Scientist: What is the target, and where does the binder sit on it?

Colleague: It is a tail terminator protein from Actinomycetes. The site spans several strands, the neighboring loops and a short piece of helix, and mixes hydrophobic and charged side chains.

Scientist: The target sequence, possibly one domain of the protein, is MNLNSVMDEIGARLDTITGLKVWPYPADSITPPAAIVAYPDTLTFDETYGRGMDRLTLPVVLVVGRQSDRASRDHLAAYANGFGARSIKQTVEAGTYTAMDTVRVMSAEFDVIRISNVDYVAATFDLDITGQGSS

The starting design, an 84-residue minibinder, is GPDDRPVRITQFPGKDGLPNVQVEEPRSSRQAERLIRRLERAIEEADRRPDTEANRYLKFNLEVKLAKARREARRLRREERRRQ

Folding the sequences together gives this model.
């Protein structure tokens, strides 16, 4: 499973959500709402019963707006819902991919992320991805 | 023991050669709180660098890891209190 290709395909899929900027390639500074395909936390080679299967957990970080902006939570809800035009889960899971066999959005964890001394409302989505193994 | 040692922080050129950060998962609230302080210092150092796309990307990855470390510290403190 090619990690750069996985990250590219997930990023391209997220980029289909209207109004959402996807990093790492903006020409300017981050302007919410923005999604960042972060480097994976784990890569598991040759999952137990399918020695030819790789598995990874890929974090997607969504930053929706300043904490001081009362509308930020409403923006977050649209992306965190399991369905809808802005749903991260629905968009990712409905995609067609060549770099991976399966993808599922397992969870969303909500937090505040400080960027340049400004607090932003954020969520981290953990994607469970499987693909062709390297054994 | 192994839960007392500092966790590893690795900076490397990731996707498209852009700087990225991997952080070993803390196993205790002490490790997590030490990690928080190290990430805060790394962000301060990164803030002093030129304002380039690569440095903005590095700073953002550090902030993401810091937010995660803060969540882990809270979780680990709760677990440790329940065991006492």
């Amino acid at each position: 499973m090619n990690l750069n290709s996985v990250m590219d395909e997930i990023g391209a899929r997220l980029d289909t959500i209207t109004g959402l900027k996807v990093w790492p390639y903006p020409a300017d500074s981050i302007t919410p709402p923005a999604a960042i395909v972060a480097y994976p936390d784990t890569l598991t080679f040759d999952e137990t019963y399918g020695r030819g299967m790789d598995r990874l957990t890929l974090p997607v970080v969504l930053v929706v707006g300043r904490q001081s902006d009362r509308a930020s939570r409403d923006h977050l809800a649209a992306y965190a819902n399991g369905f809808g035009a802005r749903s991260i889960k629905q968009t990712v899971e409905a995609g067609t991919y060549t770099a991976m066999d399966t993808v599922r959005v397992m969870s969303a964890e909500f937090d505040v992320i400080r960027i340049s001394n400004v607090d932003y409302v954020a969520a981290t989505f953990d994607l469970d991805i499987t693909g062709q193994g390297s054994s | 023991g192994p839960d007392d040692r500092p966790v590893r922080i690795t900076q490397f050129p990731g996707k498209d050669g852009l700087p990225n950060v991997q952080v070993e998962e803390p196993r205790s609230s002490r490790q997590a709180e030490r990690l928080i302080r190290r990430l805060e210092r790394a962000i301060e150092e990164a803030d002093r660098r030129p304002d380039t796309e690569a440095n903005r990307y590095l700073k953002f990855n550090l902030e993401v890891k810091l937010a995660k470390a803060r969540r882990e510290a809270r979780r680990l403190r709760r677990e440790e209190r329940r065991r006492q």

How are substitutions in the binder judged?

Colleague: Each step is compared with the current lead, initially the starting design. All structures and reported effects come from computational prediction, not measurement.

Scientist: What does Y57F/A67H do?

Colleague: Predicted binding is weaker. In the binder's second helix, Y57 originally rests against target P24, while A67 grazes the target strand from D111 to I113. The variant has no reliable placement, so its contacts cannot tell us which substitution is responsible.

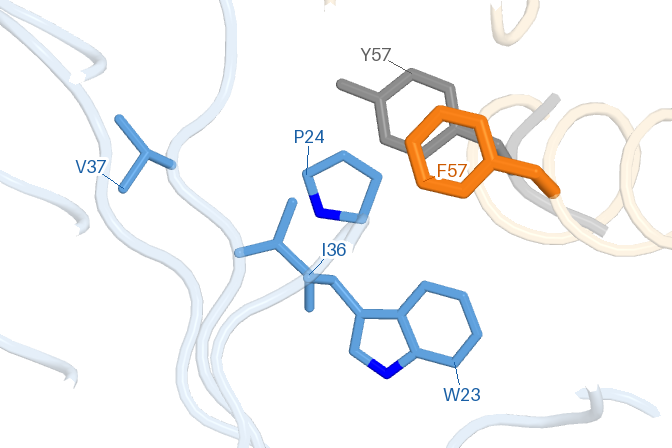
Y57F near target P24 and I36, with the old side chain gray, the new one orange and target residues blue. The close-ups each come from a single predicted structure, whose polar contacts are dashed; a bond that most other predictions lack is treated as absent in the text.

Scientist: And P13I/Y57F?

Colleague: Predicted binding is essentially unchanged, so the starting design stays. Position 13, in the binder's first strand, makes no consistent contact either way. F57 keeps target P24 and adds Y25. Losing the hydroxyl seems tolerable, which casts suspicion on A67H in the previous step without proving it.

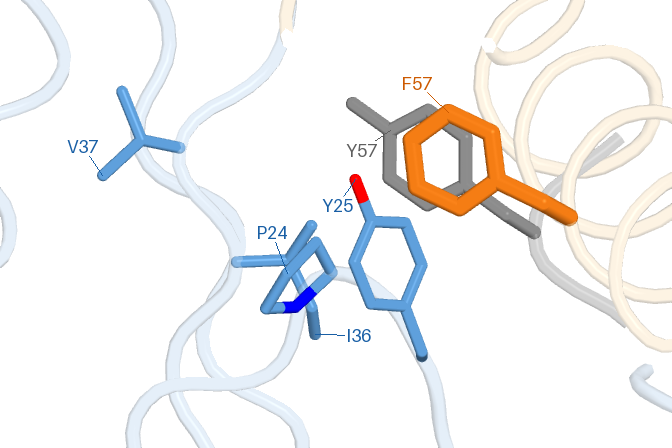
Y57F beside target P24 and Y25.

Scientist: What about Q22Y/K65E?

Colleague: The calculation strongly disfavors it. Binder Q22, in the second strand, only brushes target P40 and D41, but K65, in the second helix, forms a salt bridge with D41. Glutamate there could turn attraction into repulsion, though with two substitutions and no trustworthy pose, that is an inference.

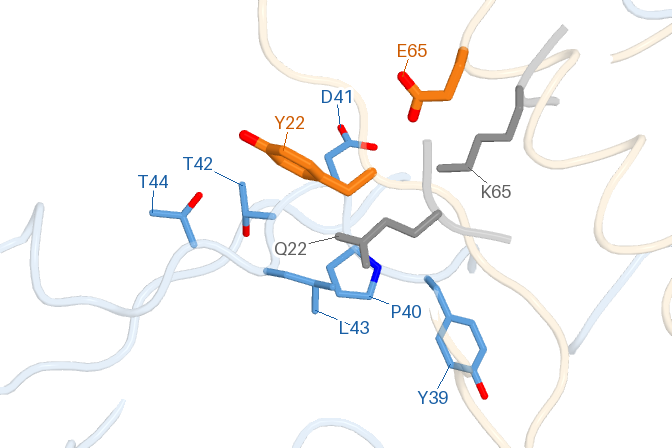
Q22Y/K65E near target P40 and D41.

Scientist: How does D51N/E63Q fare?

Colleague: Predicted binding is stronger, and this becomes the current lead. Binder loop residue D51 has no stable partner, whereas N51 hydrogen-bonds to target D28. Q63, in the second helix, lies against target R114 as the glutamate did, and binder E53 now engages target Y25. Removing negative charge may ease the approach to D28, but the two substitutions share the credit.

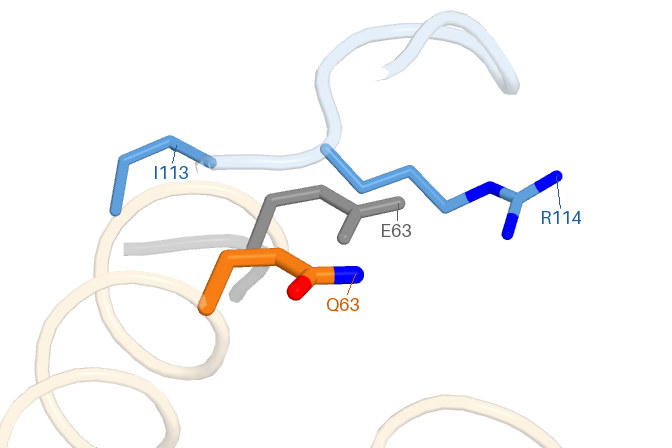
E63Q beside target I113 and R114.

Scientist: What comes of N61D/A67H?

Colleague: It is disfavored by the calculation. Binder N61, in the second helix, hydrogen-bonds to the backbone of target Y39, and D61 loses that bond, plausibly because aspartate lacks the amide's donor group. H67 extends the alanine's contact with target D111 to I113, while binder Q63 loses target R114.

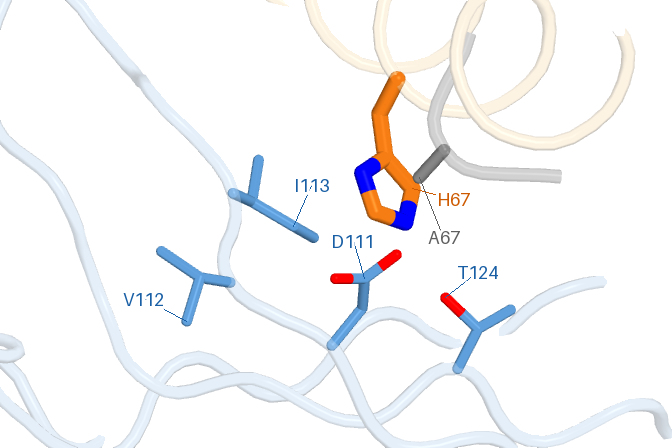
A67H beside target D111, V112 and I113.

Scientist: And G14Y/N61D?

Colleague: This gives weaker predicted binding. In the binder's first strand, G14 hardly reaches target Y39, while Y14 lies against both Y39 and M7. However, binder K15 loses target M7, and D61 again gives up the backbone bond. N61D is common to both setbacks, although it is never tested alone.

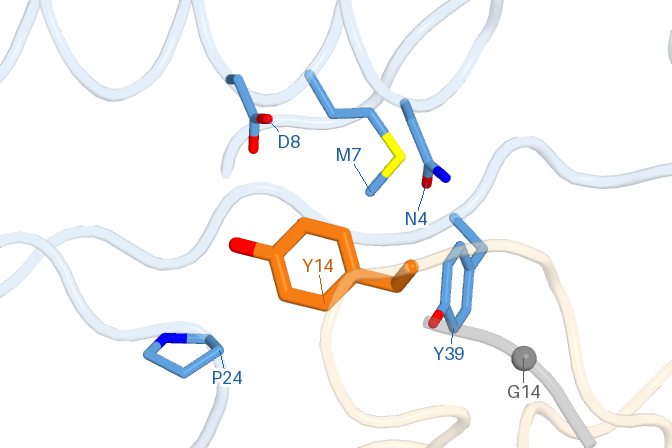
G14Y near target M7 and Y39, with the old binder laid onto the new pose.

Scientist: What does Y57F/A67H do on the current lead?

Colleague: Here the calculation favors it, and it is carried forward. Binder Y57 touches target Y25, whereas F57 nestles among Y25, P26 and Y39. H67 keeps the contact with target D111 and adds a hydrogen bond to the V112 backbone. Binder K15 also gains hydrogen bonds to target Y25 and Y39. The same pair hurt the starting design, so its value evidently depends on the background, now containing D51N/E63Q.

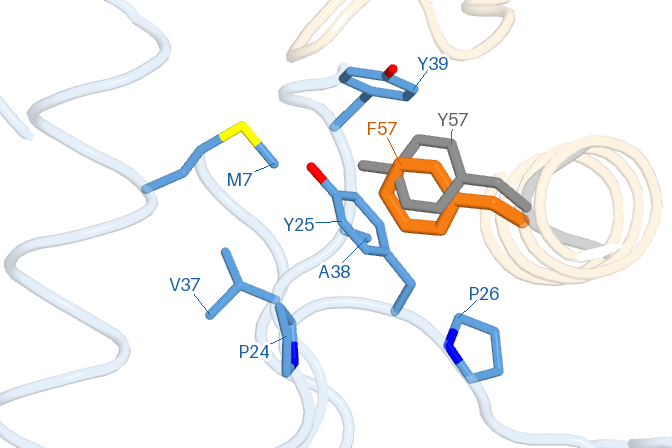
Y57F among target Y25, P26 and Y39.

Scientist: How about N20S/H67L?

Colleague: Predicted binding is much weaker. Position 20, in the binder's second strand, touches target Y39 with either side chain. L67 still meets target D111 but cannot make histidine's hydrogen bond to V112. Binder K15 and D16 lose their bonds to target Y25 too, so the damage may extend well beyond position 67.

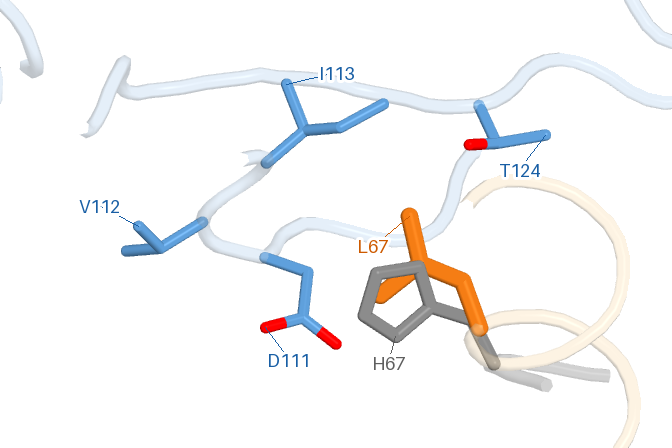
H67L beside target D111 and V112.

Scientist: What happens with F60S?

Colleague: It is heavily disfavored by the calculation. From the second helix, binder F60 fills a hydrophobic patch formed by target P26, I36, A38, V61 and I113. With serine, the model cannot settle on a pose. A small polar side chain presumably leaves that patch uncovered, and this time a single substitution accounts for the loss.

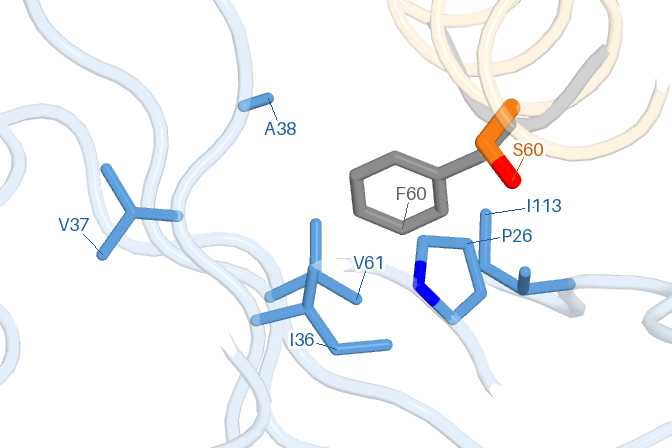
F60S near target P26, I36, V61 and I113, with the variant laid onto the earlier pose.

Scientist: And Q63I?

Colleague: The result is far weaker predicted binding. In the current lead, binder Q63 lies along target I113 and R114 and hydrogen-bonds to the R114 backbone. Isoleucine cannot make that bond and meets target I115 instead. The binder shifts, and its K15 and D16 lose their bonds to target Y25. The glutamine probably helps hold the whole interface in register.

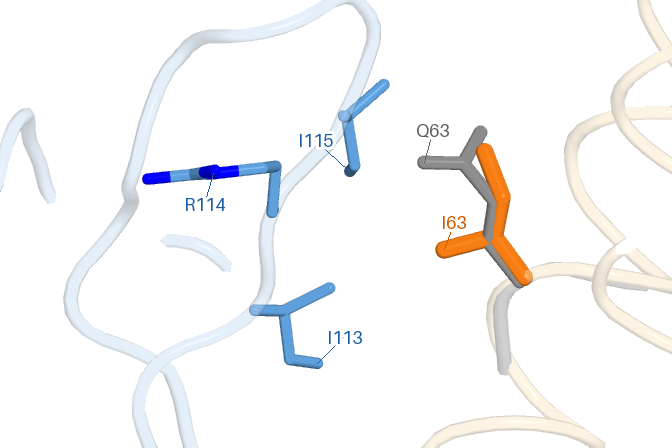
Q63I near target I113, R114 and I115, with the old binder laid onto the new pose.

Scientist: What is the effect of G14E/F57H?

Colleague: The calculation disfavors it sharply, and no dependable pose emerges. Histidine is smaller and more polar than binder F57, so it may suit target Y25, P26 and Y39 less well. Glutamate adds bulk and charge where binder G14 just skims target Y39. Either could be to blame.

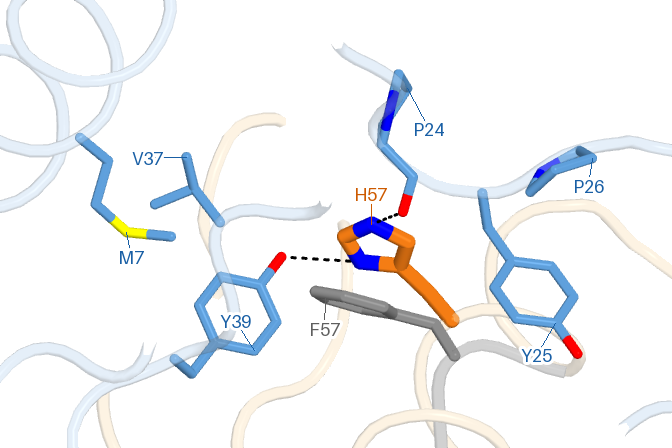
F57H near target Y25, P26 and Y39.

Scientist: What about K15R/E25D?

Colleague: Both substitutions keep their charge, yet predicted binding is much weaker. Binder K15, in the first strand, lies against target N4, M7 and Y39, forms a salt bridge with D8 and hydrogen-bonds to Y25. Binder loop residue E25 scarcely meets target L43. The variant's placement is uncertain, but arginine's broader tip fitting poorly is a reasonable guess.

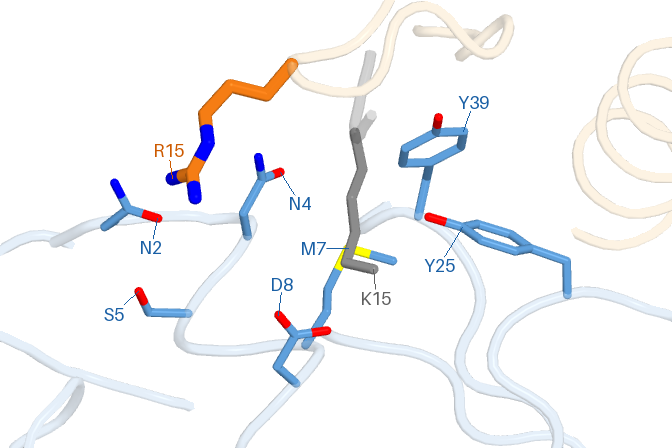
K15R near target M7, D8, Y25 and Y39, with the variant laid onto the earlier pose.

Scientist: And D16S/N61S?

Colleague: This pair is strongly disfavored by the calculation. Binder D16, in a loop, touches and hydrogen-bonds to target Y25, while N61 rests on target Y39 and bonds to its backbone. Serine can form hydrogen bonds but may be too short at either position. There is no convincing pose to check.

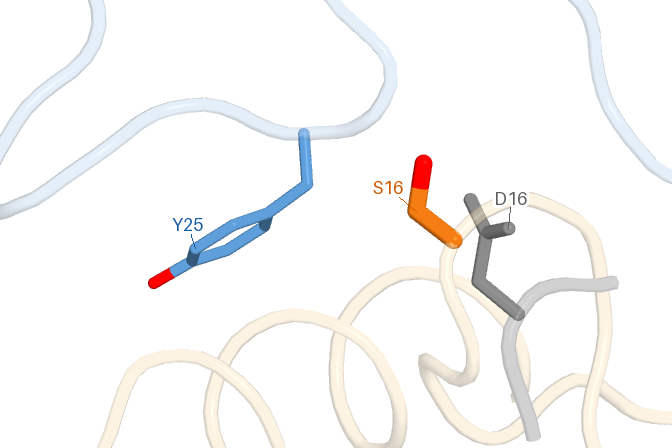
D16S beside target Y25.

Scientist: How does R71A turn out?

Colleague: Predicted binding becomes far weaker. Binder R71, farther along the second helix, lies against target E109 and forms a salt bridge with D111. Alanine retains only a glancing contact with E109. New salt bridges elsewhere, including binder K65 with target D41, do not compensate, suggesting that this acidic patch needs its own positive partner.

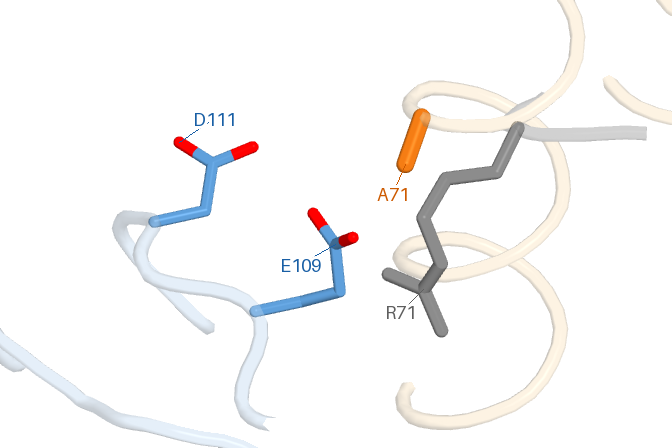
R71A beside target E109 and D111.

Scientist: What does K15Y/D16E give?

Colleague: Much weaker predicted binding, with no credible placement. Tyrosine cannot reproduce binder K15's salt bridge to target D8, and glutamate lengthens the side chain with which binder D16 bonds to target Y25. The fit here seems exacting, though the two effects cannot be separated.

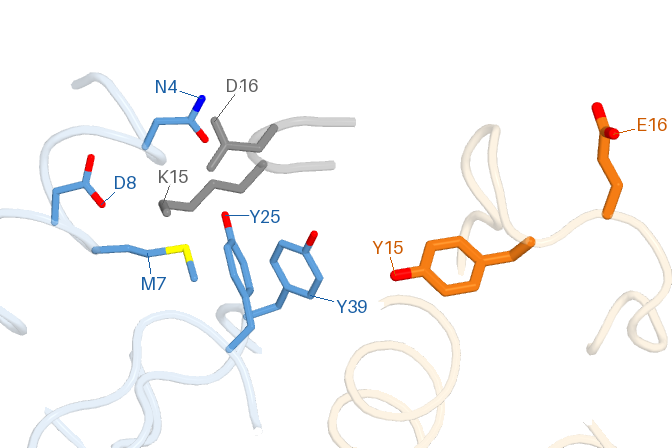
K15Y/D16E near target D8, Y25 and Y39, with the variant laid onto the earlier pose.

Scientist: And R38Q?

Colleague: The calculation favors it, making it the current lead. Position 38 is in the binder's first helix, and neither arginine nor glutamine makes lasting contact with the target. The substitution removes a positive charge, but the contacts do not explain the gain.

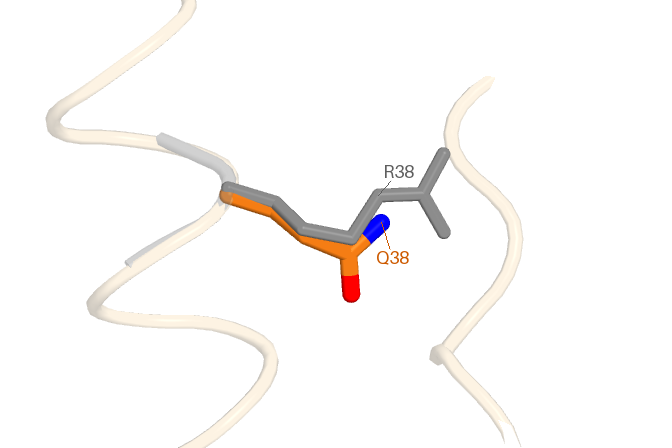
R38Q, with no target residue close enough to be drawn.

Scientist: What about P19A/F57Y?

Colleague: Predicted binding is far weaker. In the binder's second strand, A19 loses proline's faint contact with target Y39. Y57 keeps target Y25 and hydrogen-bonds to the Y39 backbone, but gives up the phenylalanine's close fit against P26 and Y39. Binder K15 also loses its bonds to target Y25 and Y39. The hydroxyl may disturb this arrangement, or the proline may have been holding the strand in shape.

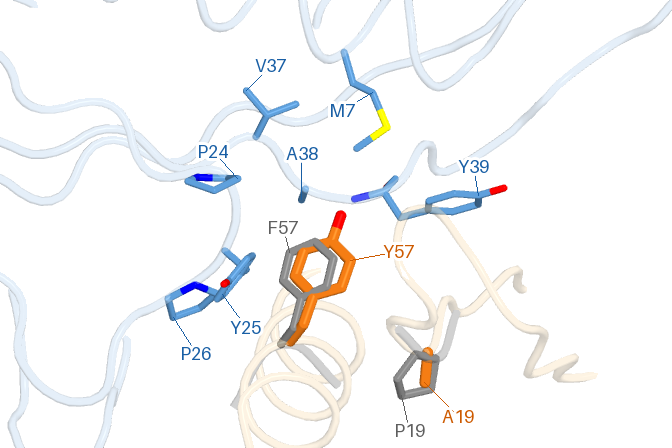
F57Y/P19A near target Y25, P26 and Y39.

Scientist: How does L18A compare?

Colleague: It is disfavored by the calculation. In the binder's second strand, alanine preserves L18's backbone hydrogen bond to target Y39 but loses its side-chain contact with Y25. Binder K15 also stops bonding to that tyrosine. Leucine's bulk probably supports the cluster around the ring.

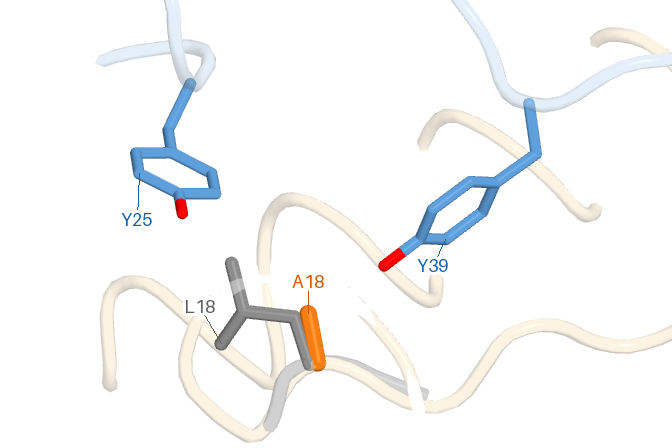
L18A beside target Y25 and Y39.

Scientist: Which design comes out best overall?

Colleague: The one carrying R38Q/D51N/Y57F/E63Q/A67H. Its modelled interface is confident, and its predicted binding is much stronger than the starting design's.

Its sequence is GPDDRPVRITQFPGKDGLPNVQVEEPRSSRQAERLIRQLERAIEEADRRPNTEANRFLKFNLQVKLHKARREARRLRREERRRQ

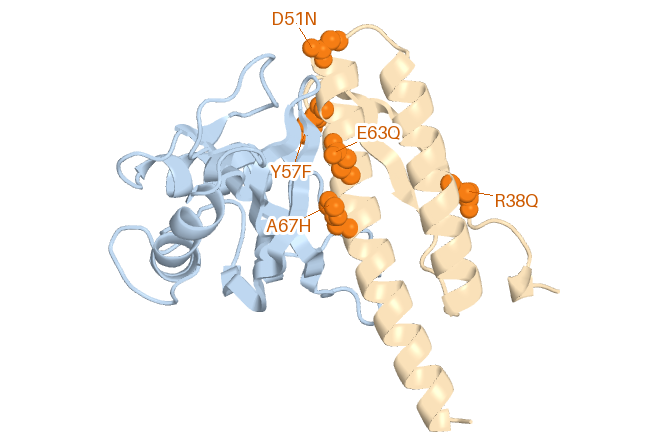
The final complex, with the target pale blue, the binder pale orange and side chains that differ from the start as orange spheres.

Scientist: So what does this target want from a binder?

Colleague: The predictions favor a large hydrophobic side chain, binder F60, over the patch around target I36 and V61, with binder F57 and L18 against target Y25. Around these, they favor polar groups that reach the target's backbone: binder N61 to Y39, Q63 to R114 and H67 to V112. Binder K15 and R71 supply positive charge to target D8 and D111 respectively, binder D16 bonds to target Y25, and neutral N51 sits by target D28.

The clearest things to avoid, each shown by a single substitution, are shrinking binder F60 or L18, replacing Q63 with a branched hydrophobic residue, and removing R71. Paired substitutions also warn against altering binder K15, D16 or N61, or placing an acid opposite target D41. Those preferences depend on context, since the same substitutions can be disfavored in one background and favored in another.